The surface this binder covers is a mostly helical face of a death-on-curing family toxin, from a type II toxin-antitoxin system of a Gemmatimonadota bacterium. It offers a hydrophobic stretch bordered by charged side chains. Every structure here is computed, as is every verdict on whether binding rises, falls or holds steady.

The target sequence is: MLGVRDADALEAVLVRARQKWHYDADADLAGLAAAYGFGLATAHPFNDGNKRIALLTMAVFLGLNGKALDATEPELVQVITALAAGSLKEPQLAAWVRDHMVRLSL

The starting binder, with three helices, is: SFEKMEKLVIAAIKKGYKIIKNGGDDEDVNEVLDKKLDNPDDDGDDDEFLEKLRKIFEKILKEVLKVAEEL

Backbone model:
């Protein structure tokens, strides 16, 4: 299996994002990315790498929708560290993503 | 459609975890990212961190886009 520490926690992250897609009329790309990132970083569904997976998942989700995160290394490390420590909540993460989201240029 | 996007996000999570677990050609990239995220005050090369992160991001995005072609 994927080295999942808590399969129910991973499923809960996915279900919550699904509910946001279906039922939150105000959800935008930043809000959905934050749902994935916050859930992965705080529910700790994997034995290791939850911070990296949270960051990468947000970036890839935005990329699939034509957006990218435009942030410096200290900003990226700070936001993910704050998420994992519990000091940054999901609405604050959504606002951070919204402030750093740009069109993906390949 | 939401169902397609959810499948792609799940694929992204799986591929990201695979890169983290396996290392291999990506071991140096994983080590740089892990060291920085676990030790945020560590004096590392900021350009190296961003370059490694972009490299992994592009690899995962490319692989997930292949999955999208099959859906």
């Amino acid at each position: 299996m994927l080295g999942v520490r808590d399969a129910d926690a991973l499923e809960a992250v996915l279900v919550r994002a699904r509910q946001k897609w279906h039922y939150d009329a105000d959800a935008d790309l930043a809000g959905l990315a934050a749902a994935y990132g916050f859930g992965l970083a705080t529910a700790h569904p994997f034995n290791d790498g939850n911070k990296r997976i949270a960051l990468l998942t947000m970036a890839v989700f935005l990329g699939l929708n034509g957006k990218a995160l435009d942030a410096t290394e200290p900003e990226l490390v700070q936001v993910i560290t704050a998420l994992a420590a519990g000091s940054l909540k999901e609405p604050q993460l959504a606002a951070w993503v919204r402030d750093h989201m740009v069109r993906l240029s390949l | 459609s939401f169902e397609k996007m959810e499948k792609l996000v799940i694929a992204a999570i799986k591929k990201g975890y695979k890169i983290i677990k396996n290392g291999g050609d990506d071991e140096d990239v994983n080590e740089v990212l892990d060291k920085k995220l676990d030790n945020p005050d560590d004096d590392g090369d900021d350009d190296e961190f961003l370059e490694k992160l972009r490299k992994i991001f592009e690899k995962i995005l490319k692989e997930v886009l292949k999955v999208a072609e099959e859906l």

Each mutant is compared with the parent sequence, the best design so far. All edits are in the binder.

What happens with L33->Y, D34->W and F49->K? Computed binding goes down sharply. In the parent sequence, L33 and D34 in helix 2 lie against target R52, D34 forming a salt bridge, while F49 in helix 3 covers target E73 and V77. The mutant cannot be placed reliably, perhaps because it gives up both a charge pair and an aromatic contact.

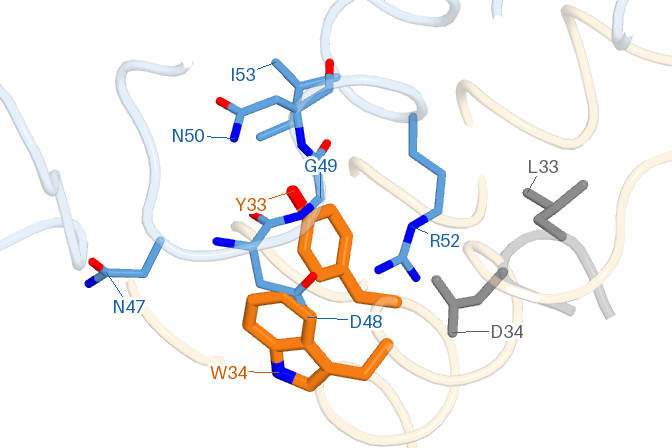
D34->W and L33->Y on the parent's pose near target D48, R52 and I53, with old side chains gray, new ones orange and target residues blue. These views use one predicted model apiece and draw its polar contacts as dashes; the text follows the consensus of the predictions, so the two can differ.

What does G23->P do alone? Predicted affinity increases, and the edit is kept. Neither residue makes lasting contact with the target from this loop, so contacts offer no explanation. Proline may stiffen the turn.

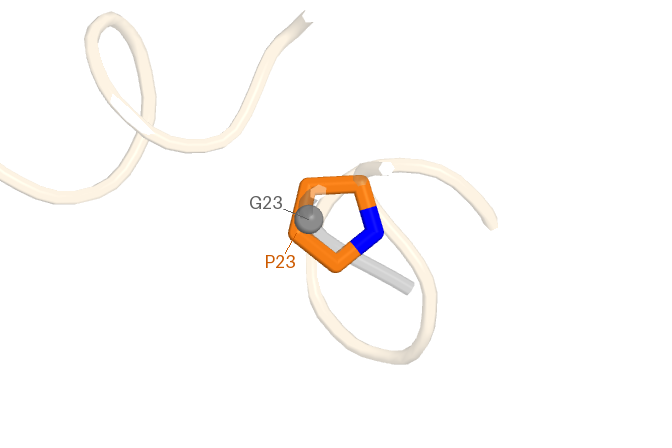
G23->P, with no target residue close enough to draw.

How do K36->E, L50->F and L53->Q fare? The mutant is far inferior by the score, and its position is uncertain. Binder K36 pairs with target E73, which a glutamate would probably repel. Binder L50 also meets E73, and L53 meets target L55, a poor partner for polar glutamine.

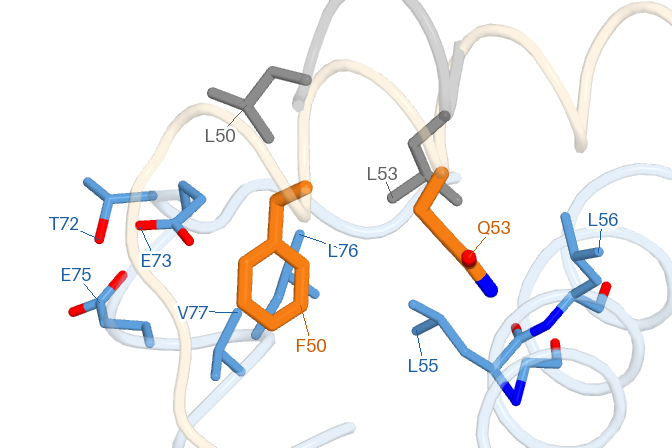
L50->F and L53->Q on the parent's pose, near target L55, L56 and E73.

And A12->L, L50->N, F57->L and L65->I? Predicted affinity decreases steeply, leaving no trustworthy pose. The original residues touch target V60, E73, the A59/V60/L104 patch and L64, respectively. Three swaps stay hydrophobic, so shape may matter, though the polar N50 could also be responsible.

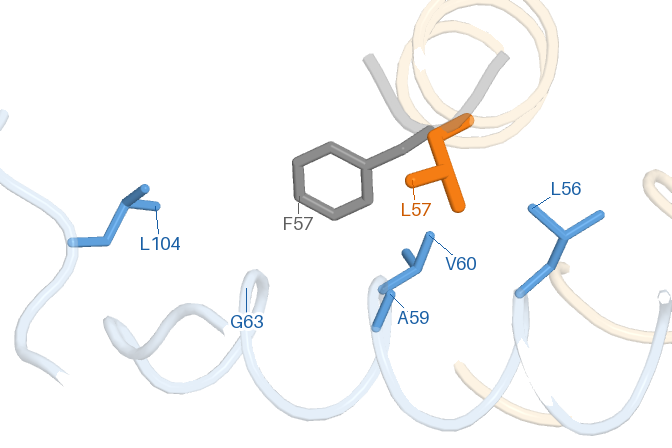
F57->L beside target A59, V60 and L104.

What comes of F2->Q, M5->V and P40->K? Computed binding goes down a long way, and no dependable complex emerges. In helix 1, F2 rests on target R18, W21 and H22, and M5 on target F61 and L64. Binder P40 only grazes the target. Losing a ring and shortening a hydrophobic side chain plausibly loosens this end.

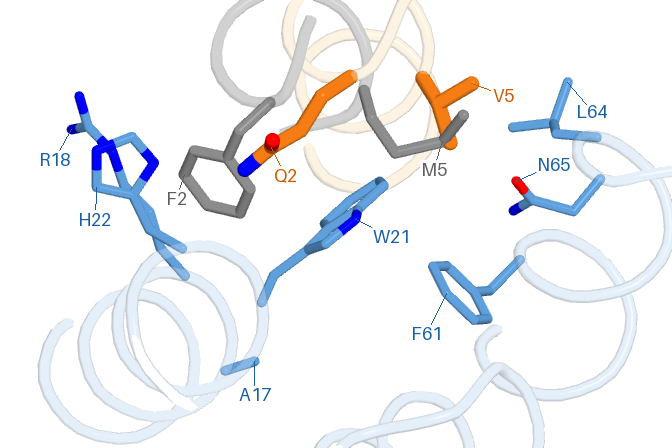
F2->Q and M5->V near target W21, H22, F61 and L64.

Where do D38->N, D43->E and D47->G lead? This mutant is superior by the score and becomes the parent sequence. Binder N38 trades a salt bridge to target K51 for a hydrogen bond, G47 brushes target E73, and E43 stays clear. Binder K36 reaches target V77, and D46 no longer sits near the like-charged E73. Reduced repulsion may help.

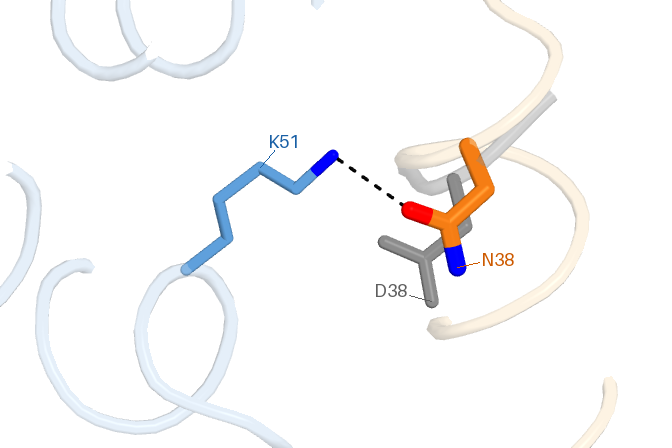
D38->N beside target K51.

What about G16->A with E48->Y? Predicted affinity is essentially unchanged, so neither is kept. Binder G16 skims target I53, whereas alanine's methyl group meets target L56. Binder position 48 makes no lasting contact either way.

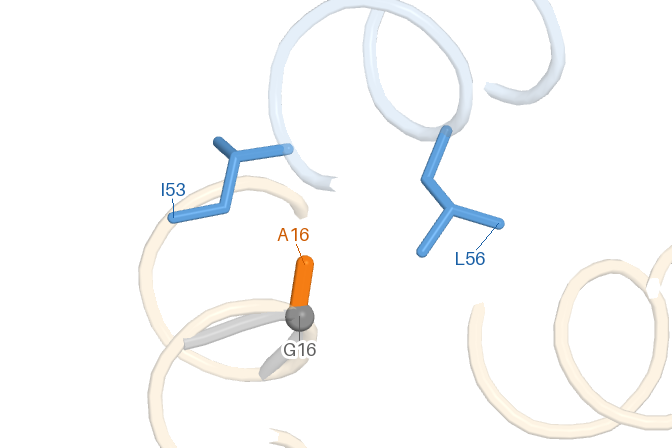
G16->A beside target I53 and L56.

What if G16->A comes with K18->E, N30->V and D46->G? Computed binding goes up, and all four carry forward. Binder A16 again meets target L56, while E18 has no steady partner. V30 hydrogen-bonds to target R52 through its backbone, replacing the bond from N30. G46 removes an acid near target E73, which may be useful, but no edit is tested alone.

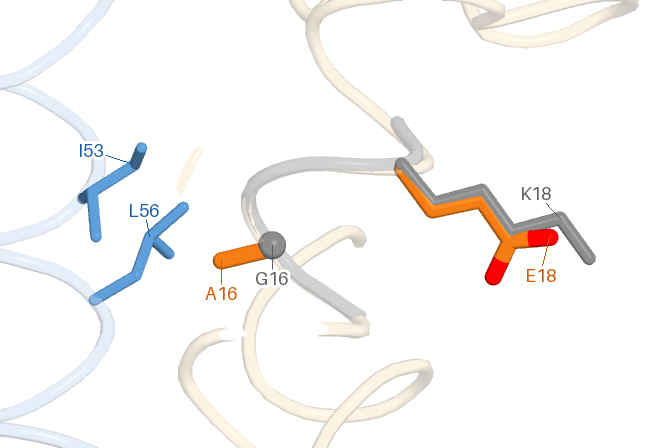
G16->A and K18->E, with target I53 and L56.

How does the binder take A12->R, I20->Q, L33->R and D34->Q? Predicted affinity decreases greatly, with no reliable placement. Binder A12 faces hydrophobic target V60, and I20, L33 and D34 surround target R52. Removing the salt bridge while adding a positive charge beside that arginine is probably unfavorable.

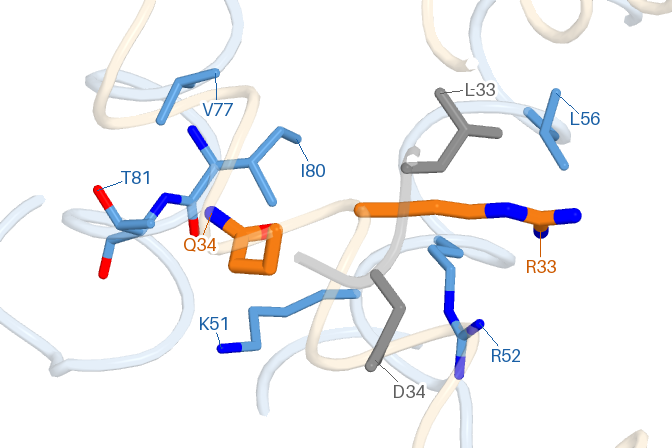
D34->Q and L33->R on the parent's pose, near target K51 and R52.

What follows from K15->I and K35->R? The mutant is superior by the score, and both edits stay. Neither position engages the target steadily before or after, so the contacts leave this gain unexplained.

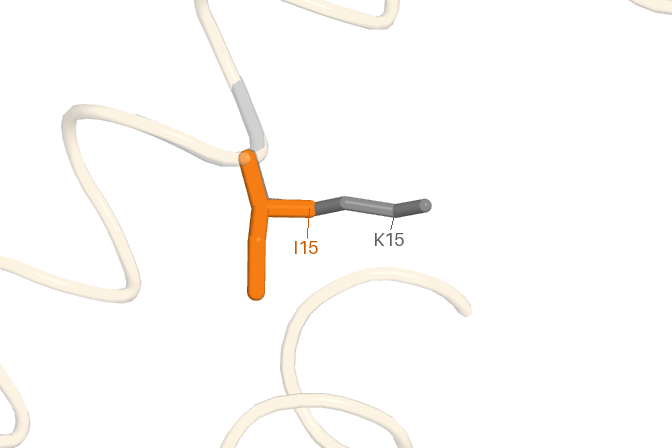
K15->I, with no target residue within drawing range.

What is the effect of E6->R, L33->F and L50->Y? Computed binding goes down heavily, and the pose is unresolved. Binder E6 forms a salt bridge with target R18, which arginine would likely repel. Rings may also crowd the spots where L33 meets target R52 and L50 meets target T72 and E73.

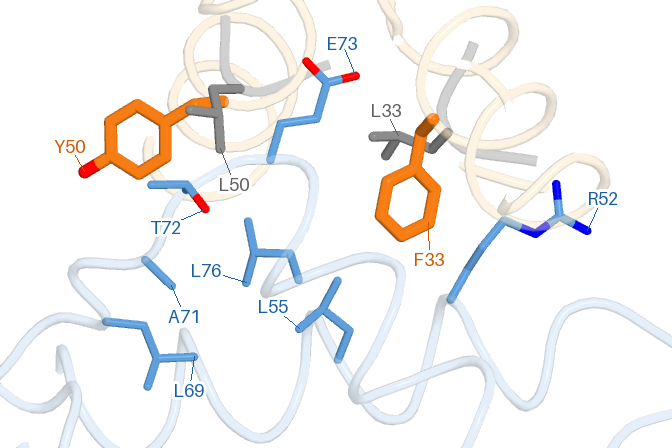
L50->Y and L33->F near target R52, T72 and E73.

How do M5->Y, L50->R, I60->A and V67->F compare? They are far inferior by the score. Binder Y5 keeps target F61, leaves L64 and reaches W21, L29, L32 and N65. R50 hydrogen-bonds to the backbone of target A71, A60 loses target L56, and F67 has no steady partner. The binder's hydrogen bonds to target K51 and R52 also vanish, so the new contacts may come at the expense of fit elsewhere.

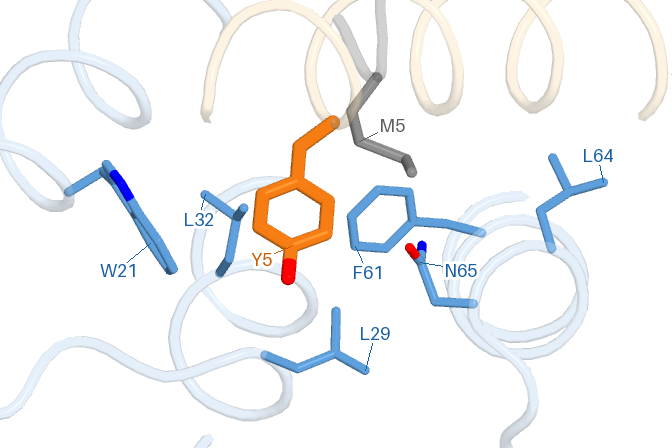
M5->Y among target W21, L29, L32, F61 and N65.

What do M5->N, A11->L, I20->F and N38->D bring? Predicted affinity decreases. Binder N5 exchanges hydrophobic contact with target F61 and L64 for a hydrogen bond to N65, possibly a poor trade. F20 adds target L56 while binder A16 loses it, and L11 stays off the interface. D38 restores the salt bridge to target K51 without rescuing the mutant.

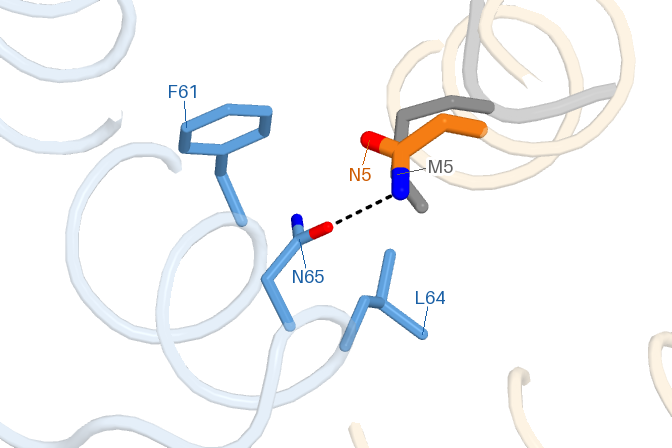
M5->N near target F61, L64 and N65.

And K36->W with P40->Y? Computed binding goes down markedly. The salt bridge from binder K36 to target E73 disappears, as does P40's light touch on target V77 and T81, and neither ring finds a lasting partner. The binder shifts, gaining contacts through helix 3 but losing some with target L40 and R52. The lysine may help hold it in register.

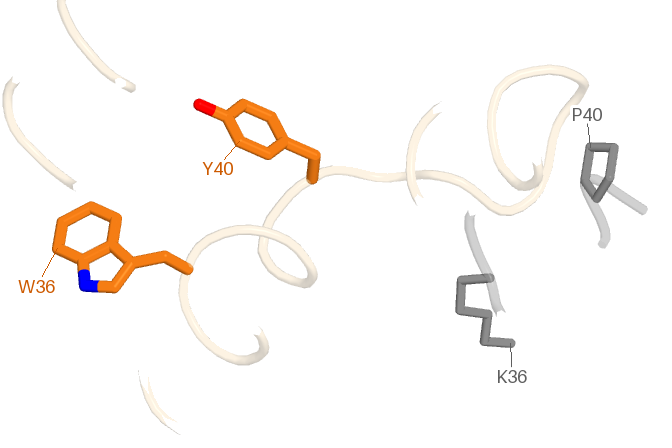
K36->W and P40->Y, with the old binder laid onto the new pose and no target residue near enough to draw.

What results from F2->E, Y17->F, G47->S and R54->L? The mutant is inferior by the score. Binder E2 hydrogen-bonds to target H22 but loses the contact F2 has with R18. F17 still lies against target F46 and I53, but lacks the hydroxyl that bonds to the backbone of target L2. S47 and L54 give up faint contacts.

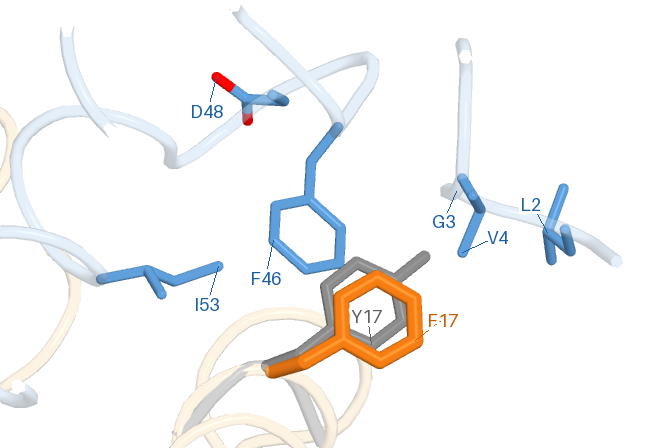
Y17->F near target L2, F46 and I53.

What about Y17->S, D42->E, I56->L and V67->I? Predicted affinity increases, and all four are adopted. Binder S17 retains only target F46, but binder I13, I20 and K21 gain target M1, G49 and L2, respectively, perhaps using the freed space. Binder L56 keeps its contact with target L56, while E42 and I67 have no steady partners. The tyrosine's hydrogen bond is absent here too, so it appears dispensable.

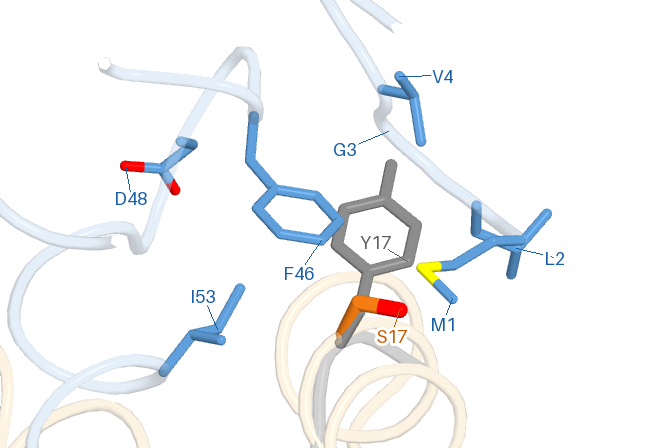
Y17->S near target M1, L2 and F46.

That mutant is the best design overall, with a confidently modelled interface and predicted affinity far above the start. Its sequence is: SFEKMEKLVIAAIKIASEIIKNPGDDEDVVEVLDRKLNNPDEEGDGGEFLEKLRKLFEKILKEVLKIAEEL

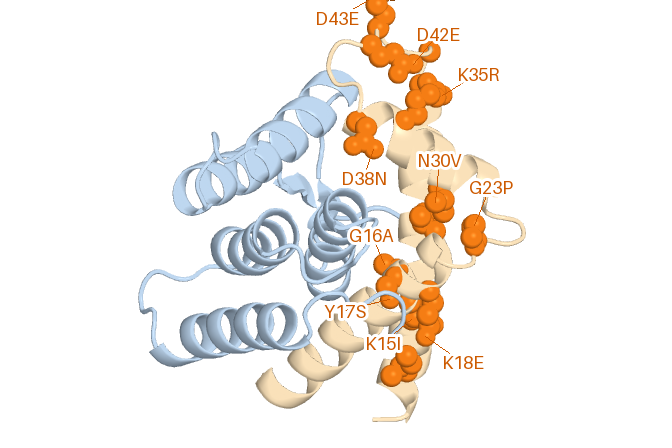
The final complex, target pale blue and binder pale orange, with side chains that differ from the start as orange spheres.

What does this target want from a binder? Most edits come in groups, so single-position advice is inference. The predictions favor hydrophobic side chains of well-matched size: binder F2 against target W21 and H22, M5 against F61 and L64, and A12, I13, F57 and I60 along the stretch containing target T57 and V60. They also favor binder F49 and L50 near target E73, and I20 and L33 around target R52.

Three salt bridges persist: binder E6 to target R18, D34 to R52, and K36 to E73. Neutral N38 suffices for target K51, serine suits binder position 17, and glycines can replace the loop acids near target E73. The predictions argue against reversing the paired charges, making the hydrophobic anchors polar, or putting bulkier residues at binder positions 12, 33 and 50.